# Minibinder design against a KEOPS complex subunit from Thermoprotei

The site on this Thermoprotei KEOPS complex subunit posed a mixed chemical problem. A strand offered backbone groups for hydrogen bonding, while the neighbouring helices set hydrophobic side chains among charged ones, which are costly to bury without a partner.

Target sequence: MKAKVTLMLKFRSAKEALTVSSALKPDNLFVKENMRIIQYVKGDLLIVDVEVYGVNDAVGTLKNTVDEILAHIKSIEKVFEKLETV

Starting minibinder, 71 residues: NNKSKNKLILIPSVPITLEVIKPKKKGGGKTPEELKKELKDVLPSILEHLKELGVEDEDIKPKIKVIEKPN

The starting binder laid its first strand along the target's strand and its second helix against the target's helical surface. All structures and outcomes here were computed predictions, untested by experiment.

Each variant was made from the template, meaning the best design up to that point, and mutations were carried forward only where stated. Target residues are marked "target"; all others belong to the binder.

1. On this prediction, L8→N, E19→R and L35→E made binding far weaker. In the template, loop residue L8 lay against target F80, E19 paired its backbone with target K4, and helix residue L35 touched target M1. The variant could not be placed reliably, perhaps because two hydrophobic contacts had turned polar.

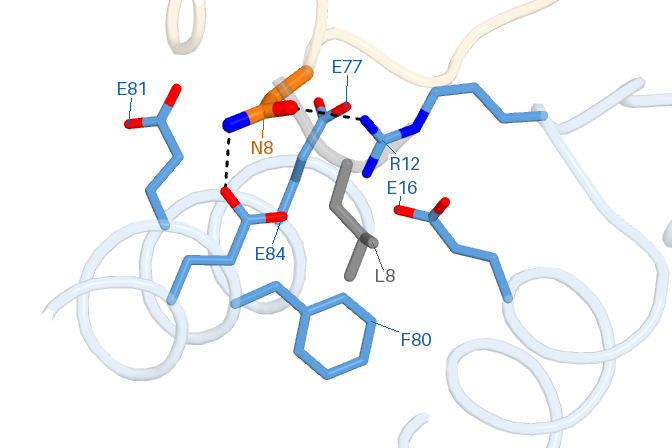
L8→N near target R12, F80 and E84, with the old side chain gray, the new one orange and target residues blue. Only one of the repeated predictions is pictured each time, with dashes for its possible hydrogen bonds; the text goes by what most predictions agree on, which may be fewer bonds.

2. Put simply, V14→L and L35→V made the modelled binder stick less tightly. Strand residue V14 had rested on target L9, and L35 on target M1. No dependable binding mode emerged. Both replacements were hydrophobic, which suggested that shape mattered at one position or both.

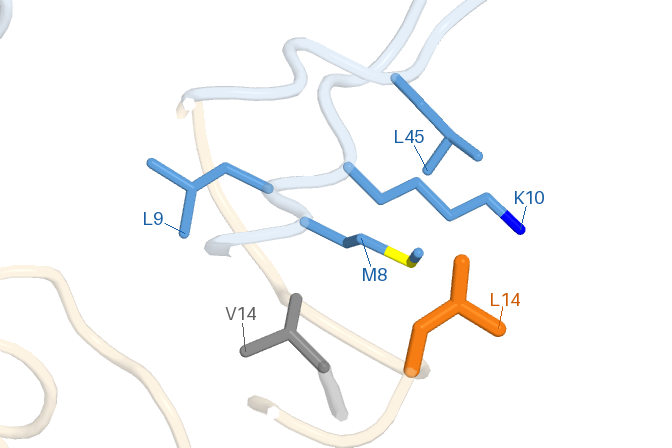
V14→L with target M8, L9 and K10.

3. With K5→Y, the predicted association seemed to hold. K5, in the first helix, had no stable target contact, and the tyrosine only grazed target R12.

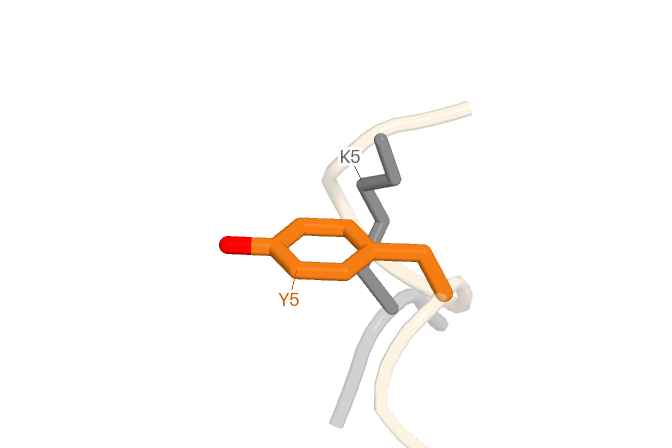
K5→Y, with no target residue close enough to draw.

4. After H49→N and L53→Y, the binder showed a predicted loss in affinity relative to the template. In the second helix, H49 had leaned on target D67 and L70, and L53 on target I73 and K74. The variant's placement was uncertain. Asparagine may have covered too little surface, or tyrosine may have fitted poorly.

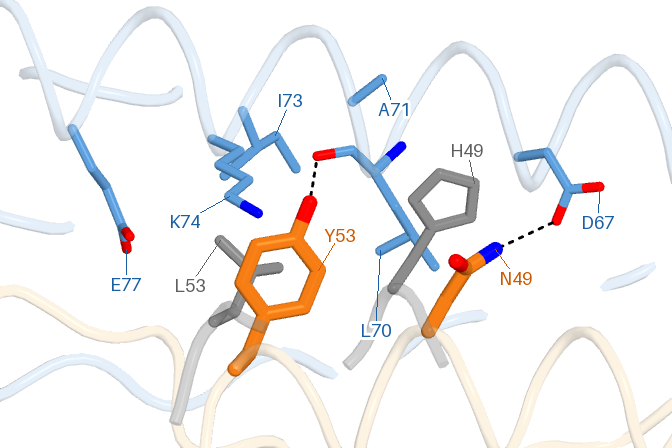
H49→N and L53→Y with target D67, L70, I73 and K74.

5. As modelled, S4→R probably left the binder holding on about as tightly. S4, in the first helix, had no lasting contact, and arginine merely brushed target E77 and E81. New contacts elsewhere, including a salt bridge from K7 to target E84, brought no evident benefit.

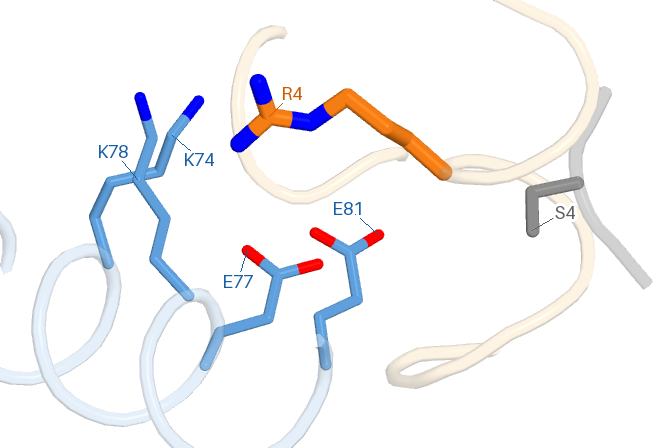
S4→R near target E77 and E81, with the old binder laid onto the new pose.

6. I9→Y, I11→S and L53→V were predicted to make binding weaker. In the loop, position 9 moved from target F11 to target K10, and position 11 traded glancing contacts with target L9 and K10 for target M8. V53 met target L70 instead of target I73 and K74, and S45 lost its hydrogen bond to target D67. Poorer hydrophobic packing was a plausible cause, though no single mutation could be blamed.

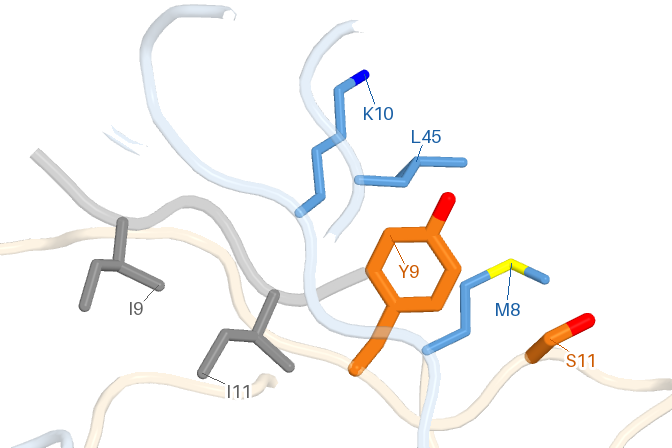
I9→Y and I11→S near target M8 and K10, with the old binder laid onto the new pose.

7. In short, P12→L made the modelled binder stick far more tightly. P12, at the start of the first strand, had simply rested on target K10. Leucine formed a backbone hydrogen bond with that residue and packed against target F11 and R12, while S13 and P15 gained backbone bonds to target K10 and M8, respectively. Proline lacks an amide hydrogen and constrains the backbone, so replacing it probably let the strands pair further. This variant became the template.

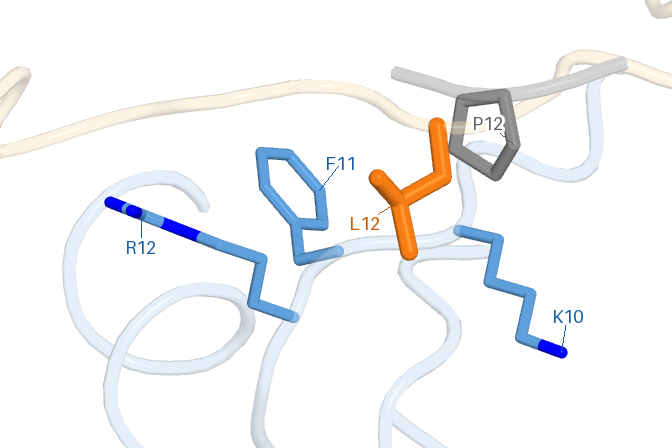
P12→L with target K10, F11 and R12.

8. With L8→P, the computed association appeared unchanged. Proline kept leucine's contacts with target F80 and E84, and added packing against target E81 and a backbone hydrogen bond to target R12. The loop apparently accommodated the ring.

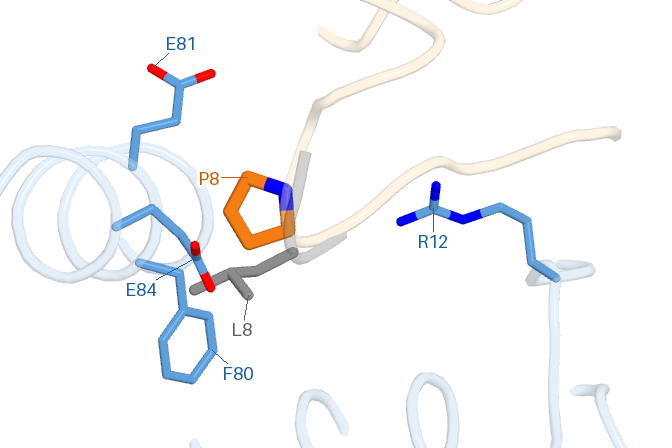
L8→P with target R12, F80, E81 and E84.

9. After L10→A, predicted affinity was level with the template's. Both loop residues touched target R12 and made a backbone hydrogen bond to target E16, so leucine's extra bulk seemed dispensable.

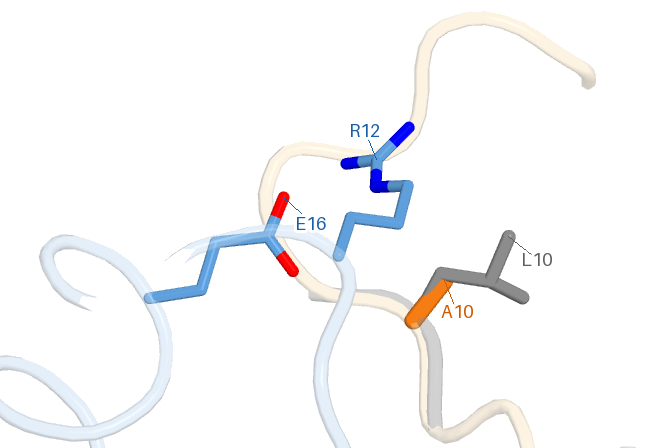
L10→A with target R12 and E16.

10. T17→I and I21→T probably left modelled binding just as tight. These strand positions kept their backbone bonds to target T6 and K2, respectively, which may have mattered more than the packing lost between I21 and target K2, and between V14 and target L7.

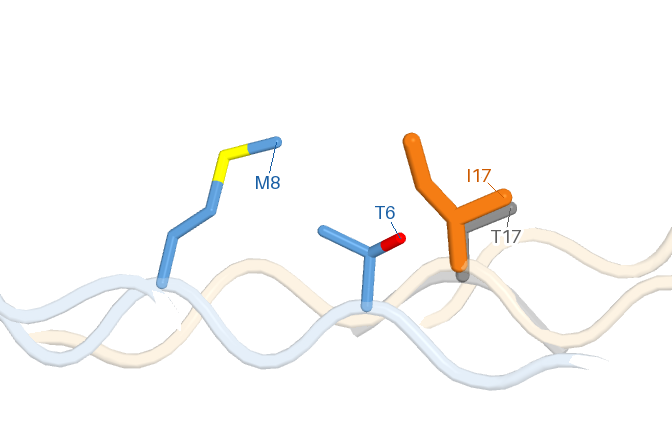
T17→I with target T6 and M8.

11. By this prediction, I21→T alone made binding no different. Threonine again gave up packing against target K2 but kept the backbone bond, apparently this position's main contribution.

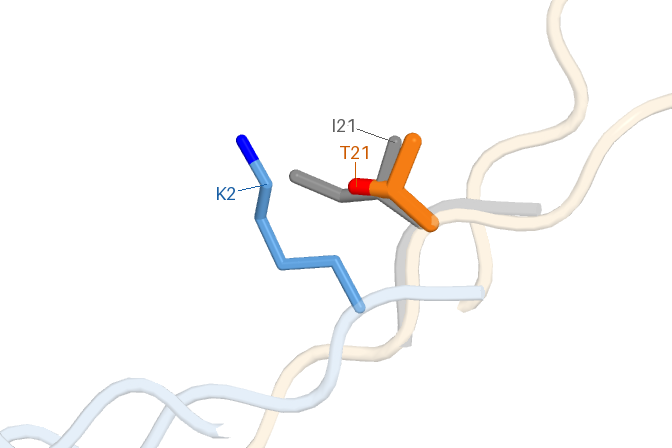
I21→T with target K2.

12. Put simply, V20→A and L50→K were expected to make the binder stick far less tightly. V20 in the strand had nestled against target M1 and A3, and L50 in the second helix against target L70. No trustworthy arrangement of the complex was found. Shrinking one hydrophobic contact or charging the other could have been responsible.

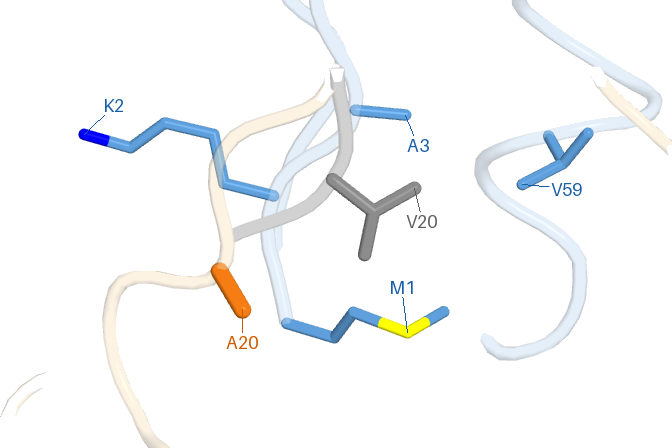
V20→A near target M1, A3 and V59, with the variant laid onto the earlier design's pose.

13. With L10→W and I16→S, the predicted association seemed to deteriorate sharply. Tryptophan still touched target R12 but lost the backbone bond to target E16. Serine, in the strand, kept contact with target L7 and hydrogen-bonded to the backbone of target T6. Meanwhile L12 left target F11 and R12, and S13 lost its pairing with target K10. This disturbance may have explained the loss, though either mutation could have caused it.

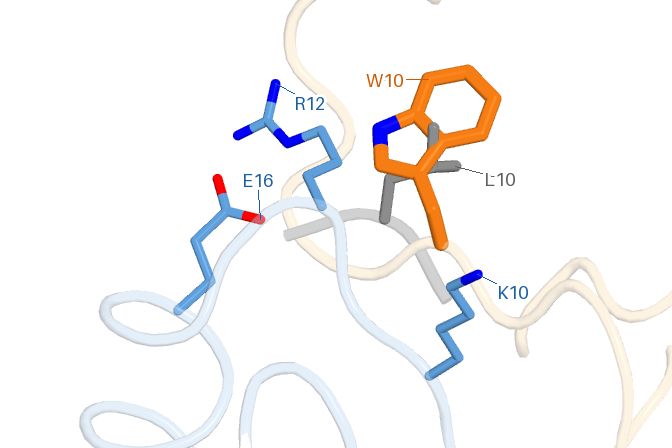
L10→W with target K10, R12 and E16.

14. After P15→V and I21→T, the binder showed a predicted gain in affinity over the template. The two positions kept their backbone bonds to target M8 and K2, while I9 gained contact with target I76, and I16 with target V5. Since I21→T alone had been neutral, P15→V was the likely cause, perhaps because valine favors strands and supplies an amide hydrogen. Both mutations were carried forward.

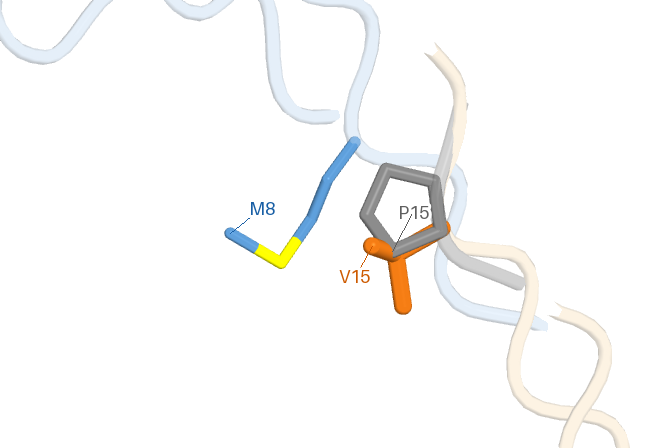
P15→V with target M8.

15. As computed, L8→P, L10→A and K37→A probably left binding about as tight. P8 touched target F80 and E81 but lost leucine's contacts with target E84, and A10 preserved those with target R12 and E16. Position 37, in the second helix, had no stable target contact either way. Some packing by I9 and I16 disappeared without apparent cost.

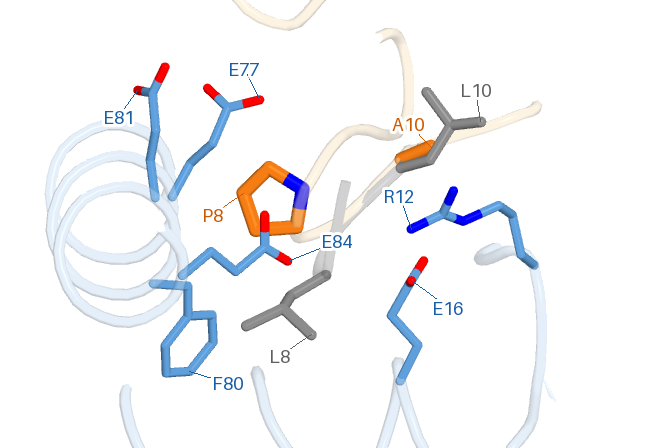
L8→P and L10→A with target R12, E16, F80 and E81.

16. L8→P alone was predicted to make no difference to binding on this template either. Proline gave up a backbone hydrogen bond to target E84 but lay against target F80, E81 and E84, seemingly an even trade.

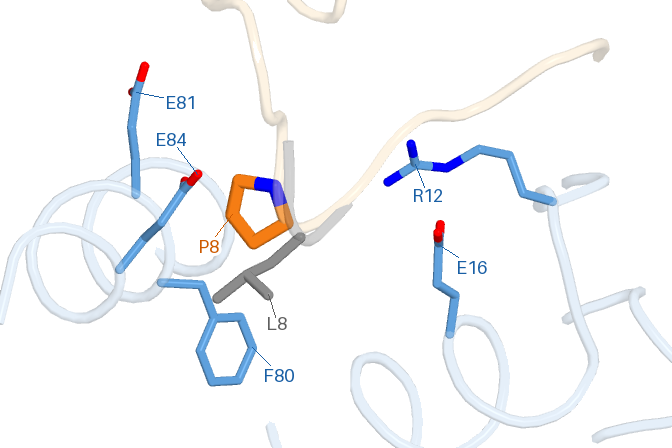
L8→P with target F80, E81 and E84.

17. In plain terms, V14→L made the modelled binder stick far less tightly. Valine had sat on target L9, whereas leucine met target V5 and L7 as the binder shifted. K7 lost its backbone bond to target R12, and I9 its contact with target V20. The longer side chain, lacking valine's β-branch, probably did not fit the original strand alignment.

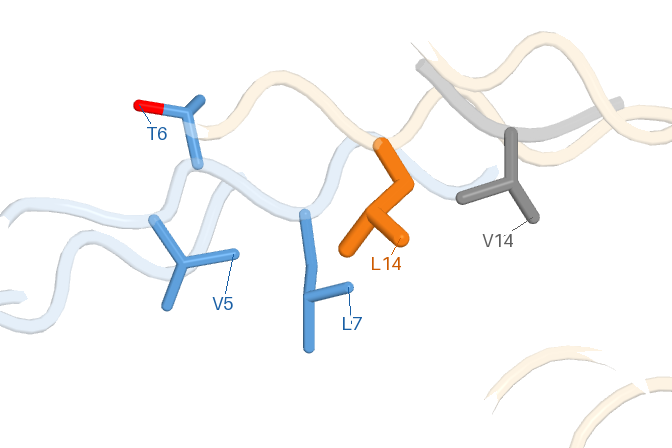
V14→L near target V5, T6 and L7, with the old binder laid onto the new pose.

18. With L8→P, T17→I and K69→I, the predicted association seemed to improve. Position 8 stayed on target F80 and exchanged target E84 for target E81, I17 kept the backbone bond to target T6, and position 69 in the second strand remained without a stable target contact. I46 replaced L50 against target L70. These contacts did not clearly explain the gain, and no mutation could be singled out. All three were carried forward.

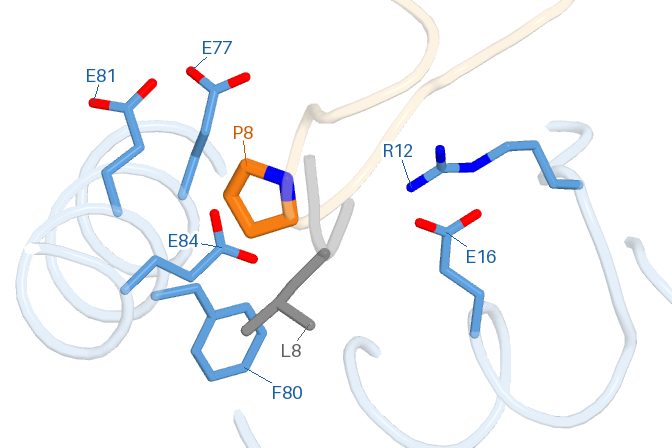
L8→P with target E77, F80, E81 and E84.

19. After L10→A, E56→D and K63→E, the binder showed predicted parity in affinity with the template. A10 retained the contacts with target R12 and E16. Neither loop position 56 nor second-strand position 63 engaged the target steadily, before or after.

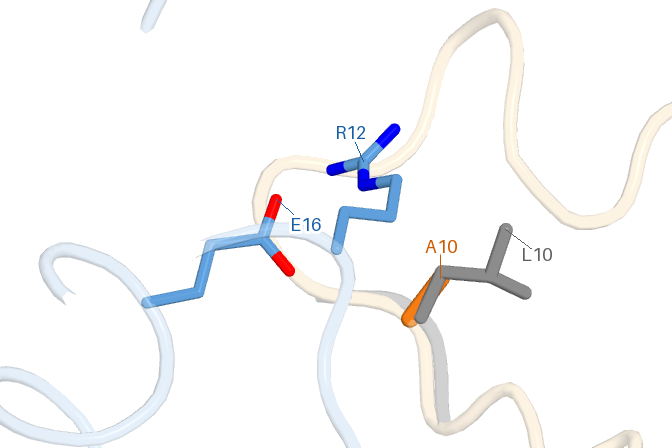
L10→A beside target R12 and E16.

The best design overall was variant 18, which carried L8→P, P12→L, P15→V, T17→I, I21→T and K69→I and was predicted to bind far better than the start.

Final sequence: NNKSKNKPILILSVVIILEVTKPKKKGGGKTPEELKKELKDVLPSILEHLKELGVEDEDIKPKIKVIEIPN

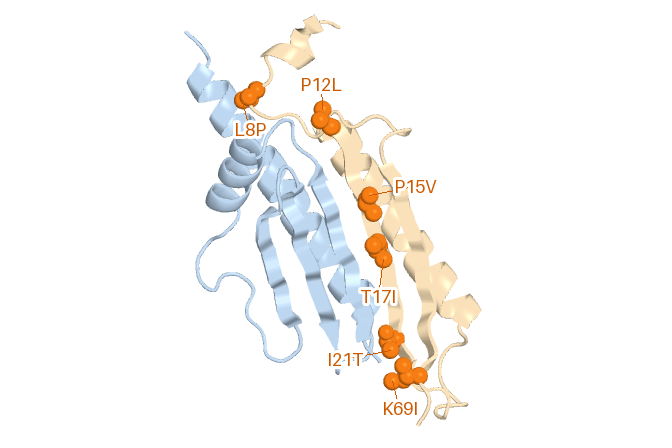
The whole final complex, with the target pale blue, the binder pale orange and side chains that differ from the start as orange spheres.

The predictions favored, above all, a binder strand at positions 12 to 21 that paired its backbone with target K10, M8, T6, K4 and K2. Leucine at 12 and valine at 15 were preferred to proline, and valine at 14, against target L9, was strongly preferred to leucine. Positions 17 and 21 accepted either threonine or isoleucine.

The favored designs also kept hydrophobic packing around that pairing. I16, L18 and V20 covered target L7, V5, A3 and M1, and helix residues L35, L39, I46, H49 and L53 covered target M1, V59, V66, L70 and I73, although none was tested singly. In the loop, I9 and either leucine or proline at 8 met target F80, while leucine or alanine sufficed at 10.

The predictions argued against proline within the pairing strand and extra bulk at 14. Less certainly, since these mutations came in combinations, they disfavored tryptophan at 10 and smaller, polar or charged replacements at the hydrophobic contacts.